# Fitting a helical minibinder to a CBS-domain protein

A methionine, with its flexible, sulfur-bearing side chain, sits among the nonpolar residues of one helix in our target, a putative signal-transduction protein with CBS domains. This helix and its surroundings form the site for a minibinder of 67 residues, built from two helices.

Target sequence: MENTLHAVLKDKGVALYSVDADVPVAEAIKTMADGHVGCVLVMEKGSLRGIFTERDVMIRVVHDGKDPAQTPVSEVMTREVAVVPPTMTVEEAMVVCLERRVRHLPVYDGSDLEGVVSSGDLMRWVIGDQKHMIDDLIQYIYIGR

Starting binder sequence: SLKREIEILLAKLARLVYRAEAIMNMENPSEEEGKEYMRLLEEAYKVQRELDKVAKAYKEEEARKNQ

Here is the predicted structure of the unmutated complex.
């Protein structure tokens, strides 16, 4: 019904995980693993400085041979972050992900961080909605109200 | 007829959605598969909008028949 990032966040839940920019990568990975999330926000003095993702782990830690115990997360995080409002539509957010080549969108209402929406979250939202519409119309056309 | 038009659009929408779902369930999709996924979703959204219009017209036509 509502097709905004607010609705997506309400559906997925709003568990937010963050780490300070100077913590070791190992701690950031533990936070991701314990929270069952694909990313953590990287903060410095209350300001968002970047995002650290499973892709960053694969490429900038494992492939590049960095020691997770000795490397600060700020050295390997994704610094370019596309911040979006909760009123943005799912369609608009999918365009942002494609054009900016990002897979995670921190959602801010003014200065308040409401959550993070992934491209996977958007994909699941769209597919579920369309399957629901297909089922409803089949029921109406062939089975009746 | 509006019913036939709905049937055509439903078949199209289902094909697009299930193809997109197949890509979504891949463990390591390529960059080209990701672009194809986004294209499929964009097209599915367009079909959904058209289907909404035709379905609304069909429901109105059926209501008139019951008067």
């Amino acid at each position: 019904m509502e097709n905004t990032l607010h609705a997506v966040l309400k559906d997925k839940g709003v568990a937010l995980y963050s780490v300070d920019a100077d913590v070791p990568v190992a701690e950031a990975i533990k936070t991701m693993a314990d929270g069952h999330v694909g990313c953590v926000l990287v903060m410095e003095k209350g300001s968002l400085r970047g995002i650290f993702t499973e892709r960053d782990v694969m490429i900038r830690v494992v492939h590049d041979g960095k020691d997770p115990a000795q490397t600060p997360v700020s050295e390997v995080m994704t610094r370019e972050v596309a911040v979006v409002p909760p009123t943005m539509t799912v369609e608009e957010a999918m365009v942002v992900c494609l054009e900016r080549r990002v897979r995670h969108l921190p959602v801010y209402d003014g200065s308040d961080l409401e959550g993070v929406v992934s491209s996977g979250d958007l994909m699941r939202w769209v597919i579920g909605d369309q399957k629901h519409m297909i089922d409803d119309l089949i029921q109406y056309i062939y089975i009746g109200r | 007829s509006l019913k036939r038009e709905i049937e055509i659009l439903l078949a199209k929408l289902a094909r697009l959605v299930y193809r997109a779902e197949a890509i979504m369930n891949m463990e390591n999709p390529s960059e080209e598969e990701g672009k194809e996924y986004m294209r499929l979703l964009e097209e599915a959204y367009k079909v959904q909008r058209e289907l909404d219009k035709v379905a609304k017209a069909y429901k109105e036509e059926e209501a008139r028949k019951n008067q």

Every structure and binding outcome described here is predicted by computation, not measured. Each mutant carries one replacement in the binder and is compared with the working design, the best sequence up to that point. At first this is the starting binder, which cannot be placed reliably on the target.

## Lys35→Arg

For this binder, Lys35→Arg is predicted to be binding-neutral. The replacement keeps a positive charge on helix 2 while exchanging an amine for a broader guanidinium group. Neither version has a dependable position on the target, so there are no contacts to compare. Lys35 stays.

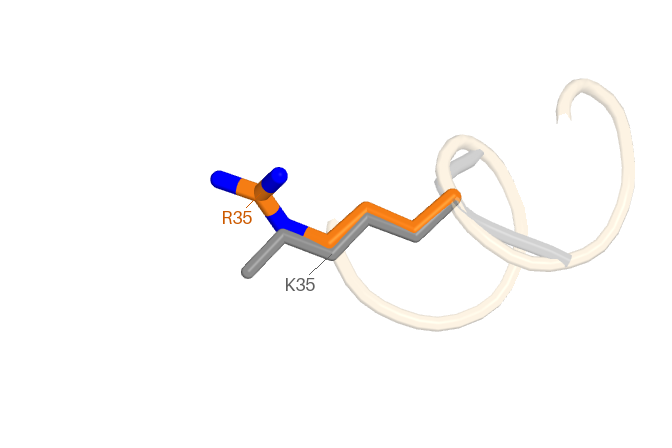
Lys35→Arg, with the old binder overlaid on the new pose, the old side chain in gray and the new in orange; target residues, blue in these close-ups, are here too distant to appear. In every panel, a dashed line is a polar contact in that particular model; the description keeps to bonds found in a majority of the models.

## Leu41→Met

In the Leu41→Met mutant, the modelled association with the target is about as strong as in the working design. The methionine, on helix 2, rests against target Val126, whereas the leucine version has no reliable placement. That contact brings no clear advantage, and Leu41 is retained.

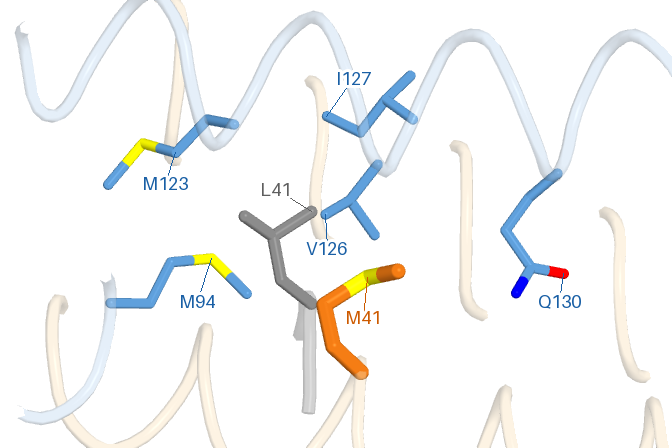
Leu41→Met with target Met94, Met123, Val126, Ile127 and Gln130.

## Ala44→Ser

What Ala44→Ser produces is tighter predicted binding. With alanine at this helix 2 position, the binder's placement is uncertain; with serine, residue 44 forms a hydrogen bond to target Gln130. Serine adds a hydroxyl group with little extra bulk, and a glutamine amide can either donate or accept a hydrogen bond. Because such bonds are directional, this one plausibly helps to set the helix in place. Ser44 enters the working design.

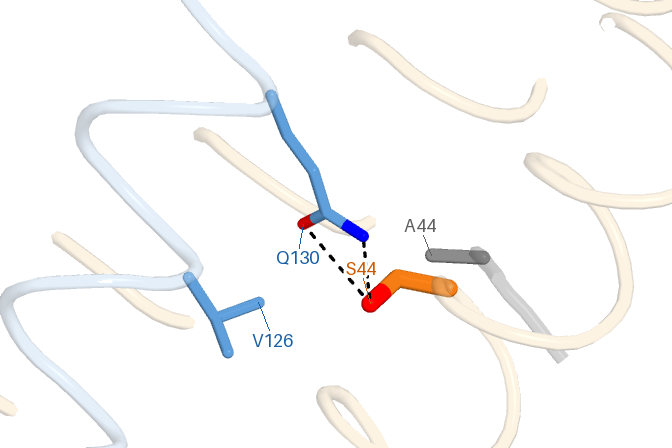
Ala44→Ser with target Val126 and Gln130.

## Glu21→Gln

Of the working design and the Glu21→Gln mutant, the better predicted binder is the working design. Glu21, on helix 1, lies against target Ile127 and forms a salt bridge with target Lys131. Glutamine has nearly the same shape but no charge, and the mutant no longer settles into a reliable pose. The likely cause is the loss of attraction to the lysine. Glu21 is kept.

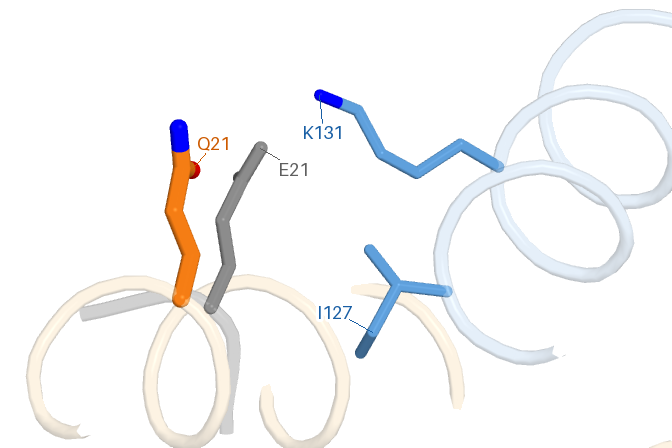
Glu21→Gln, with the mutant overlaid on the earlier design's pose, beside target Ile127 and Lys131.

## Glu42→Leu

Introduced into the working design, Glu42→Leu produces a large gain in predicted binding. The glutamate on helix 2 makes no consistent contact, while leucine nestles against target Met94 and Val95. A carboxylate is costly to strip of water beside nonpolar groups, whereas leucine can be buried there favorably, which probably accounts for the gain.

The mutant also brings binder Lys35 near target Arg101. Any repulsion between these like charges appears to be outweighed, and Leu42 is carried forward with Ser44.

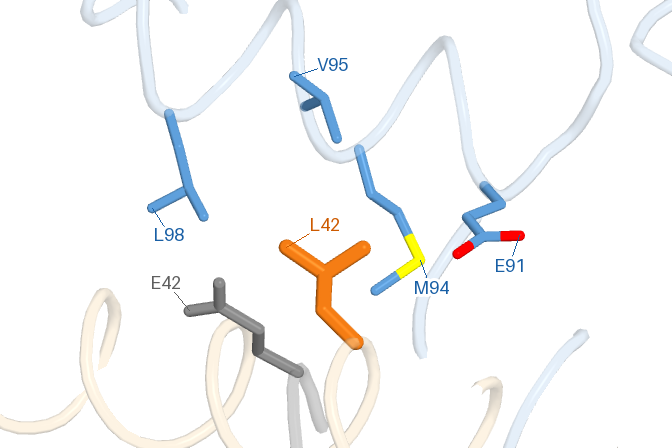
Glu42→Leu with target Glu91, Met94, Val95 and Leu98.

## Tyr37→Ala

The Tyr37→Ala form of the binder is predicted to grip the target far more tightly. Tyrosine at this helix 2 position presses on target Met123, which alanine only grazes, so the local contact alone does not explain the result.

The informative changes lie elsewhere. Binder Met24 leaves target Arg124 and Ile127 for Gly120 and Met123, and binder Tyr45 gains contact with target Met94. One reasonable inference is that the bulky ring at position 37 keeps the helices from seating well: a residue can touch the target and still obstruct its neighbors. Ala37 joins the working design.

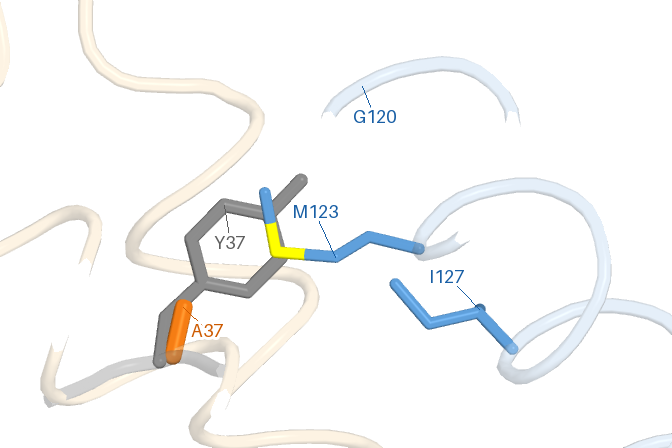
Tyr37→Ala with target Gly120, Met123 and Ile127.

## Tyr45→Lys

For this binder, Tyr45→Lys is computed to be roughly neutral for binding. On helix 2, the tyrosine spans target Glu91, Met94 and Val126, while lysine keeps only Glu91. Binder Leu41 also loses touch with target Met94. In exchange, binder Ser44 gains a backbone hydrogen bond with target Gln130, and binder Gln48 a hydrogen bond with target Asp129. The polar gains may offset the lost packing. Tyr45 remains.

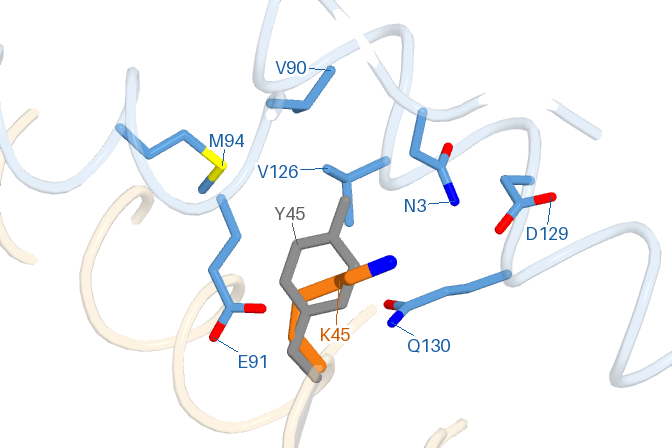
Tyr45→Lys with nearby target residues, including Glu91, Met94, Val126, Asp129 and Gln130.

## Ala20→Ser

In the Ala20→Ser mutant, binding is expected to be about as strong as in the working design. Either residue, on helix 1, merely brushes target Ile127. The chemical change matches that at position 44, but here the hydroxyl finds no hydrogen-bonding partner on the target, which may be why it adds nothing. Ala20 stays.

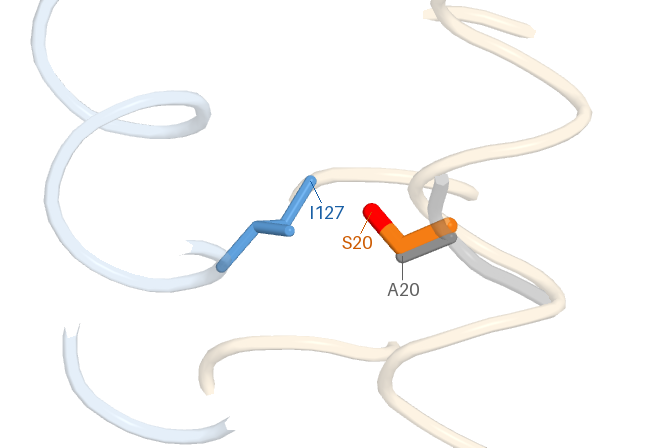
Ala20→Ser beside target Ile127.

## Met38→Ile

What Met38→Ile produces is essentially unaltered predicted binding. Met38 reaches from helix 2 into a patch formed by target Met94, Cys97, Leu98, Ser119 and Met123. The shorter, branched isoleucine misses Cys97 and Ser119 but still meets the larger nonpolar side chains. Covering those seems sufficient. The working design keeps Met38.

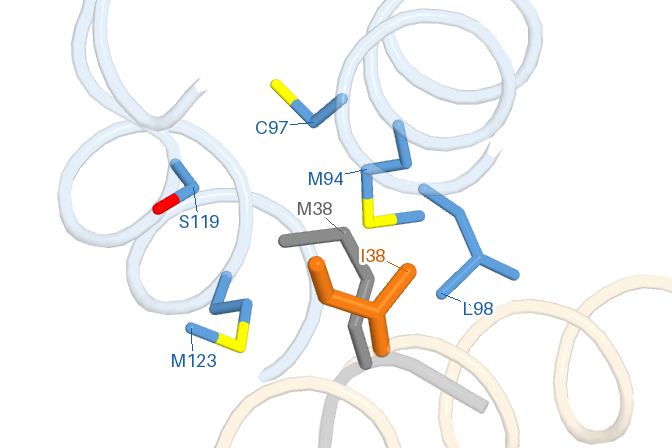
Met38→Ile with target Met94, Cys97, Leu98, Ser119 and Met123.

## Met38→Arg

Between the working design and the Met38→Arg mutant, the working design is predicted to bind better. Of the patch that methionine covers, arginine retains only target Met123. The disturbance spreads, as binder Lys35 parts from target Leu98 and binder Tyr45 from target Met94. Since isoleucine is tolerated, the position seems to need nonpolar character more than one exact shape, and a charged group suits it poorly. Met38 is again retained.

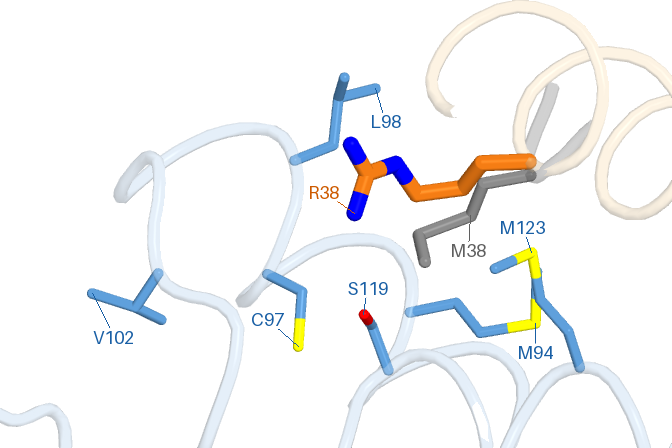
Met38→Arg with target Met94, Cys97, Leu98, Val102, Ser119 and Met123.

## Asp52→Phe

Introduced into the working design, Asp52→Phe produces no appreciable change in modelled binding. Aspartate, on helix 2, scarcely reaches target Met133. Phenylalanine makes fuller contact, but binder Leu51 loses its own hold on that methionine. One nonpolar contact apparently substitutes for another, and Asp52 stays.

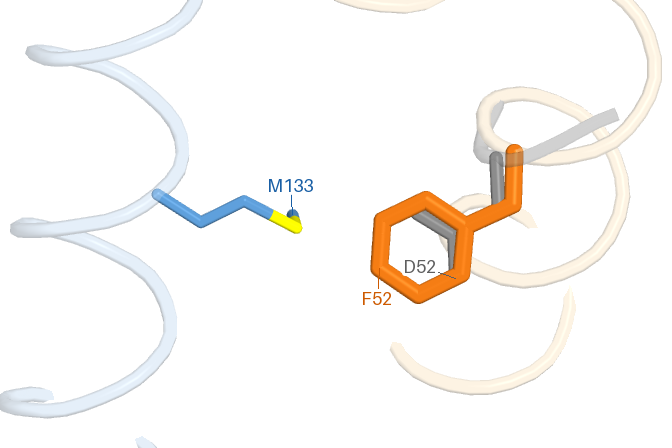
Asp52→Phe beside target Met133.

## Gln48→Arg

The Gln48→Arg form is predicted to grip the target about as tightly as the working design. Both residues extend from helix 2, hydrogen-bond to target Gln130 and lie along Gln130 and Met133. Arginine adds a salt bridge to target Asp129, but the cost of ordering and partly dehydrating a long charged side chain may cancel the attraction. Gln48 is kept.

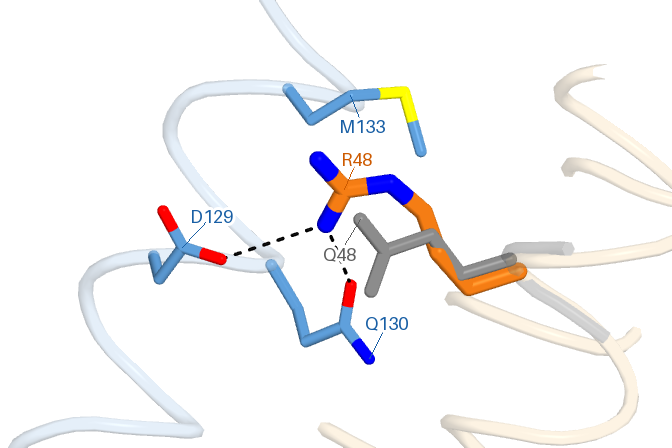
Gln48→Arg with target Asp129, Gln130 and Met133.

## Glu7→Ala

For this binder, Glu7→Ala has little effect on predicted binding. Glu7, early in helix 1, leans on target Tyr142 and hydrogen-bonds to it, whereas alanine has no lasting contact. The interaction seems dispensable, perhaps because water can satisfy the same groups at this end of the interface. With nothing gained, Glu7 remains.

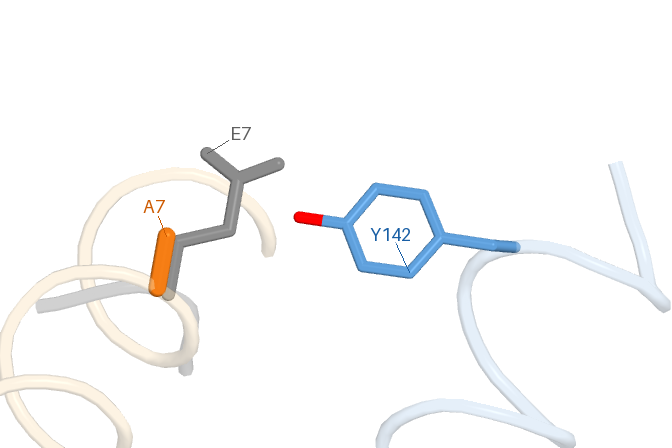
Glu7→Ala beside target Tyr142.

## Tyr45→Asn

In the Tyr45→Asn mutant, computed binding is about as strong as in the working design. Asparagine stays against target Glu91, gives up the ring's contacts with target Met94 and Val126, and hydrogen-bonds to target Gln130. Binder Met38 also loses target Cys97, and binder Leu41 loses target Met94. As with lysine here, polar bonding may compensate for reduced packing. Tyr45 is retained, although its ring appears optional.

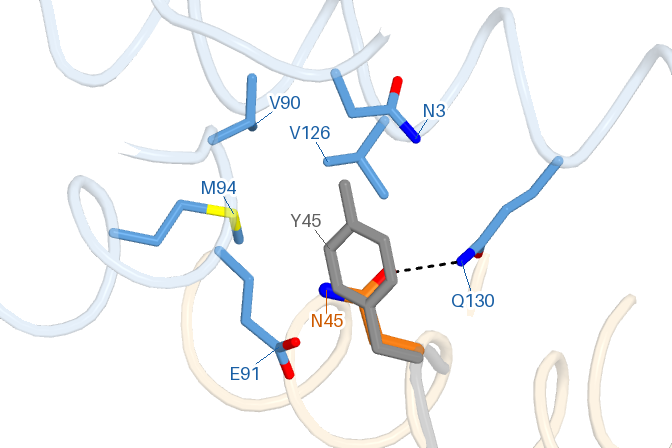
Tyr45→Asn with nearby target residues, including Glu91, Met94, Val126 and Gln130.

## Gln48→Ala

What Gln48→Ala produces is much the same predicted binding. Alanine loses the hydrogen bond to target Gln130 and only skims Gln130 and Met133, against which glutamine sits. The contacts do not explain why this costs so little. Taken with the arginine mutant, the result suggests a permissive position. Gln48 stays.

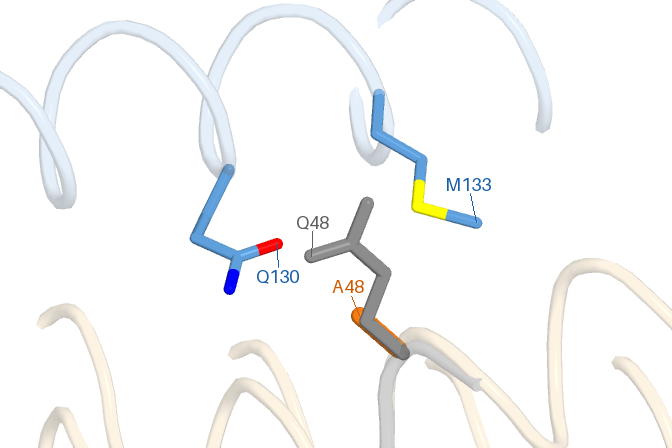
Gln48→Ala with target Gln130 and Met133.

## Glu31→Asp

Of the working design and the Glu31→Asp mutant, neither is predicted to be clearly the better binder. Glu31, near the start of helix 2, makes only glancing contact with target Arg55 and Arg103, while the shorter aspartate forms salt bridges with them. Competition from water may limit the value of these peripheral pairings. Glu31 is kept.

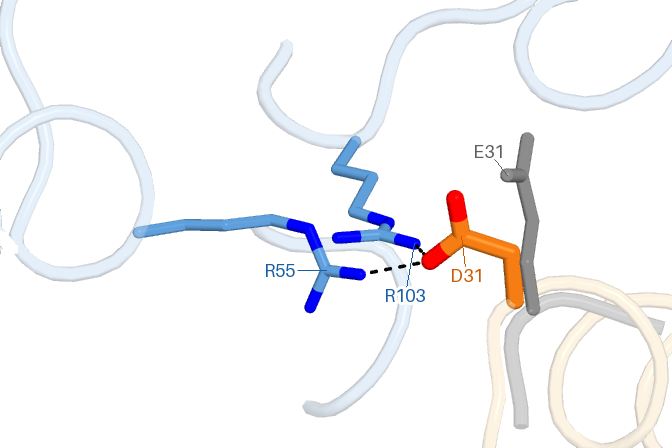
Glu31→Asp with target Arg55 and Arg103.

## The resulting design

The best design overall combines Tyr37→Ala, Glu42→Leu and Ala44→Ser. It is predicted to bind far better than the starting sequence, and its interface is modelled with confidence.

Final binder sequence: SLKREIEILLAKLARLVYRAEAIMNMENPSEEEGKEAMRLLLESYKVQRELDKVAKAYKEEEARKNQ

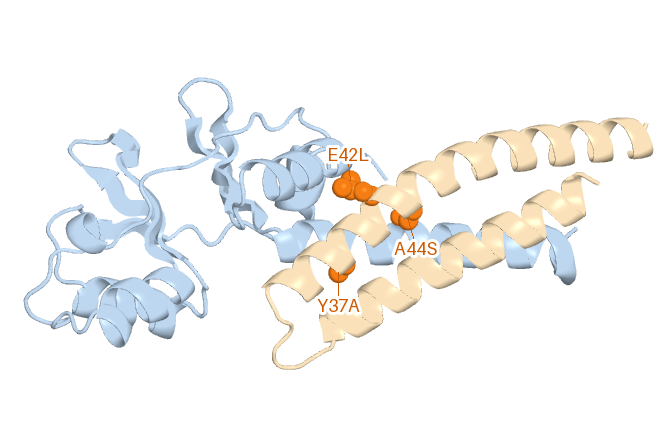
The whole final complex, with the target in pale blue, the binder in pale orange and the side chains that differ from the start as orange spheres.

## What the target asks of a binder

The predictions favor a nonpolar center on binder helix 2, where Met38, Leu41 and Leu42 cover the target surface around Met94, Val95, Leu98, Met123 and Val126. Position 38 also accepts isoleucine. Beside this center, they favor a small residue at binder position 37 and a small hydrogen-bonding one at 44, facing target Gln130. On helix 1, they favor a negative charge at position 21, opposite target Lys131.

Binder Ile6, Leu10, Leu13, Val17 and Leu51 extend the modelled nonpolar face along target Ile127, Met133, Ile134, Leu137 and Ile141, though no mutant tests them. Binder positions 7, 20, 31, 45, 48 and 52 tolerate the replacements tried, and added salt bridges at 31 or 48 bring no clear predicted benefit.

The features to avoid in the binder, according to the predictions, are a bulky ring at 37, charged side chains facing the nonpolar patch from 38 or 42, and loss of the negative charge at 21.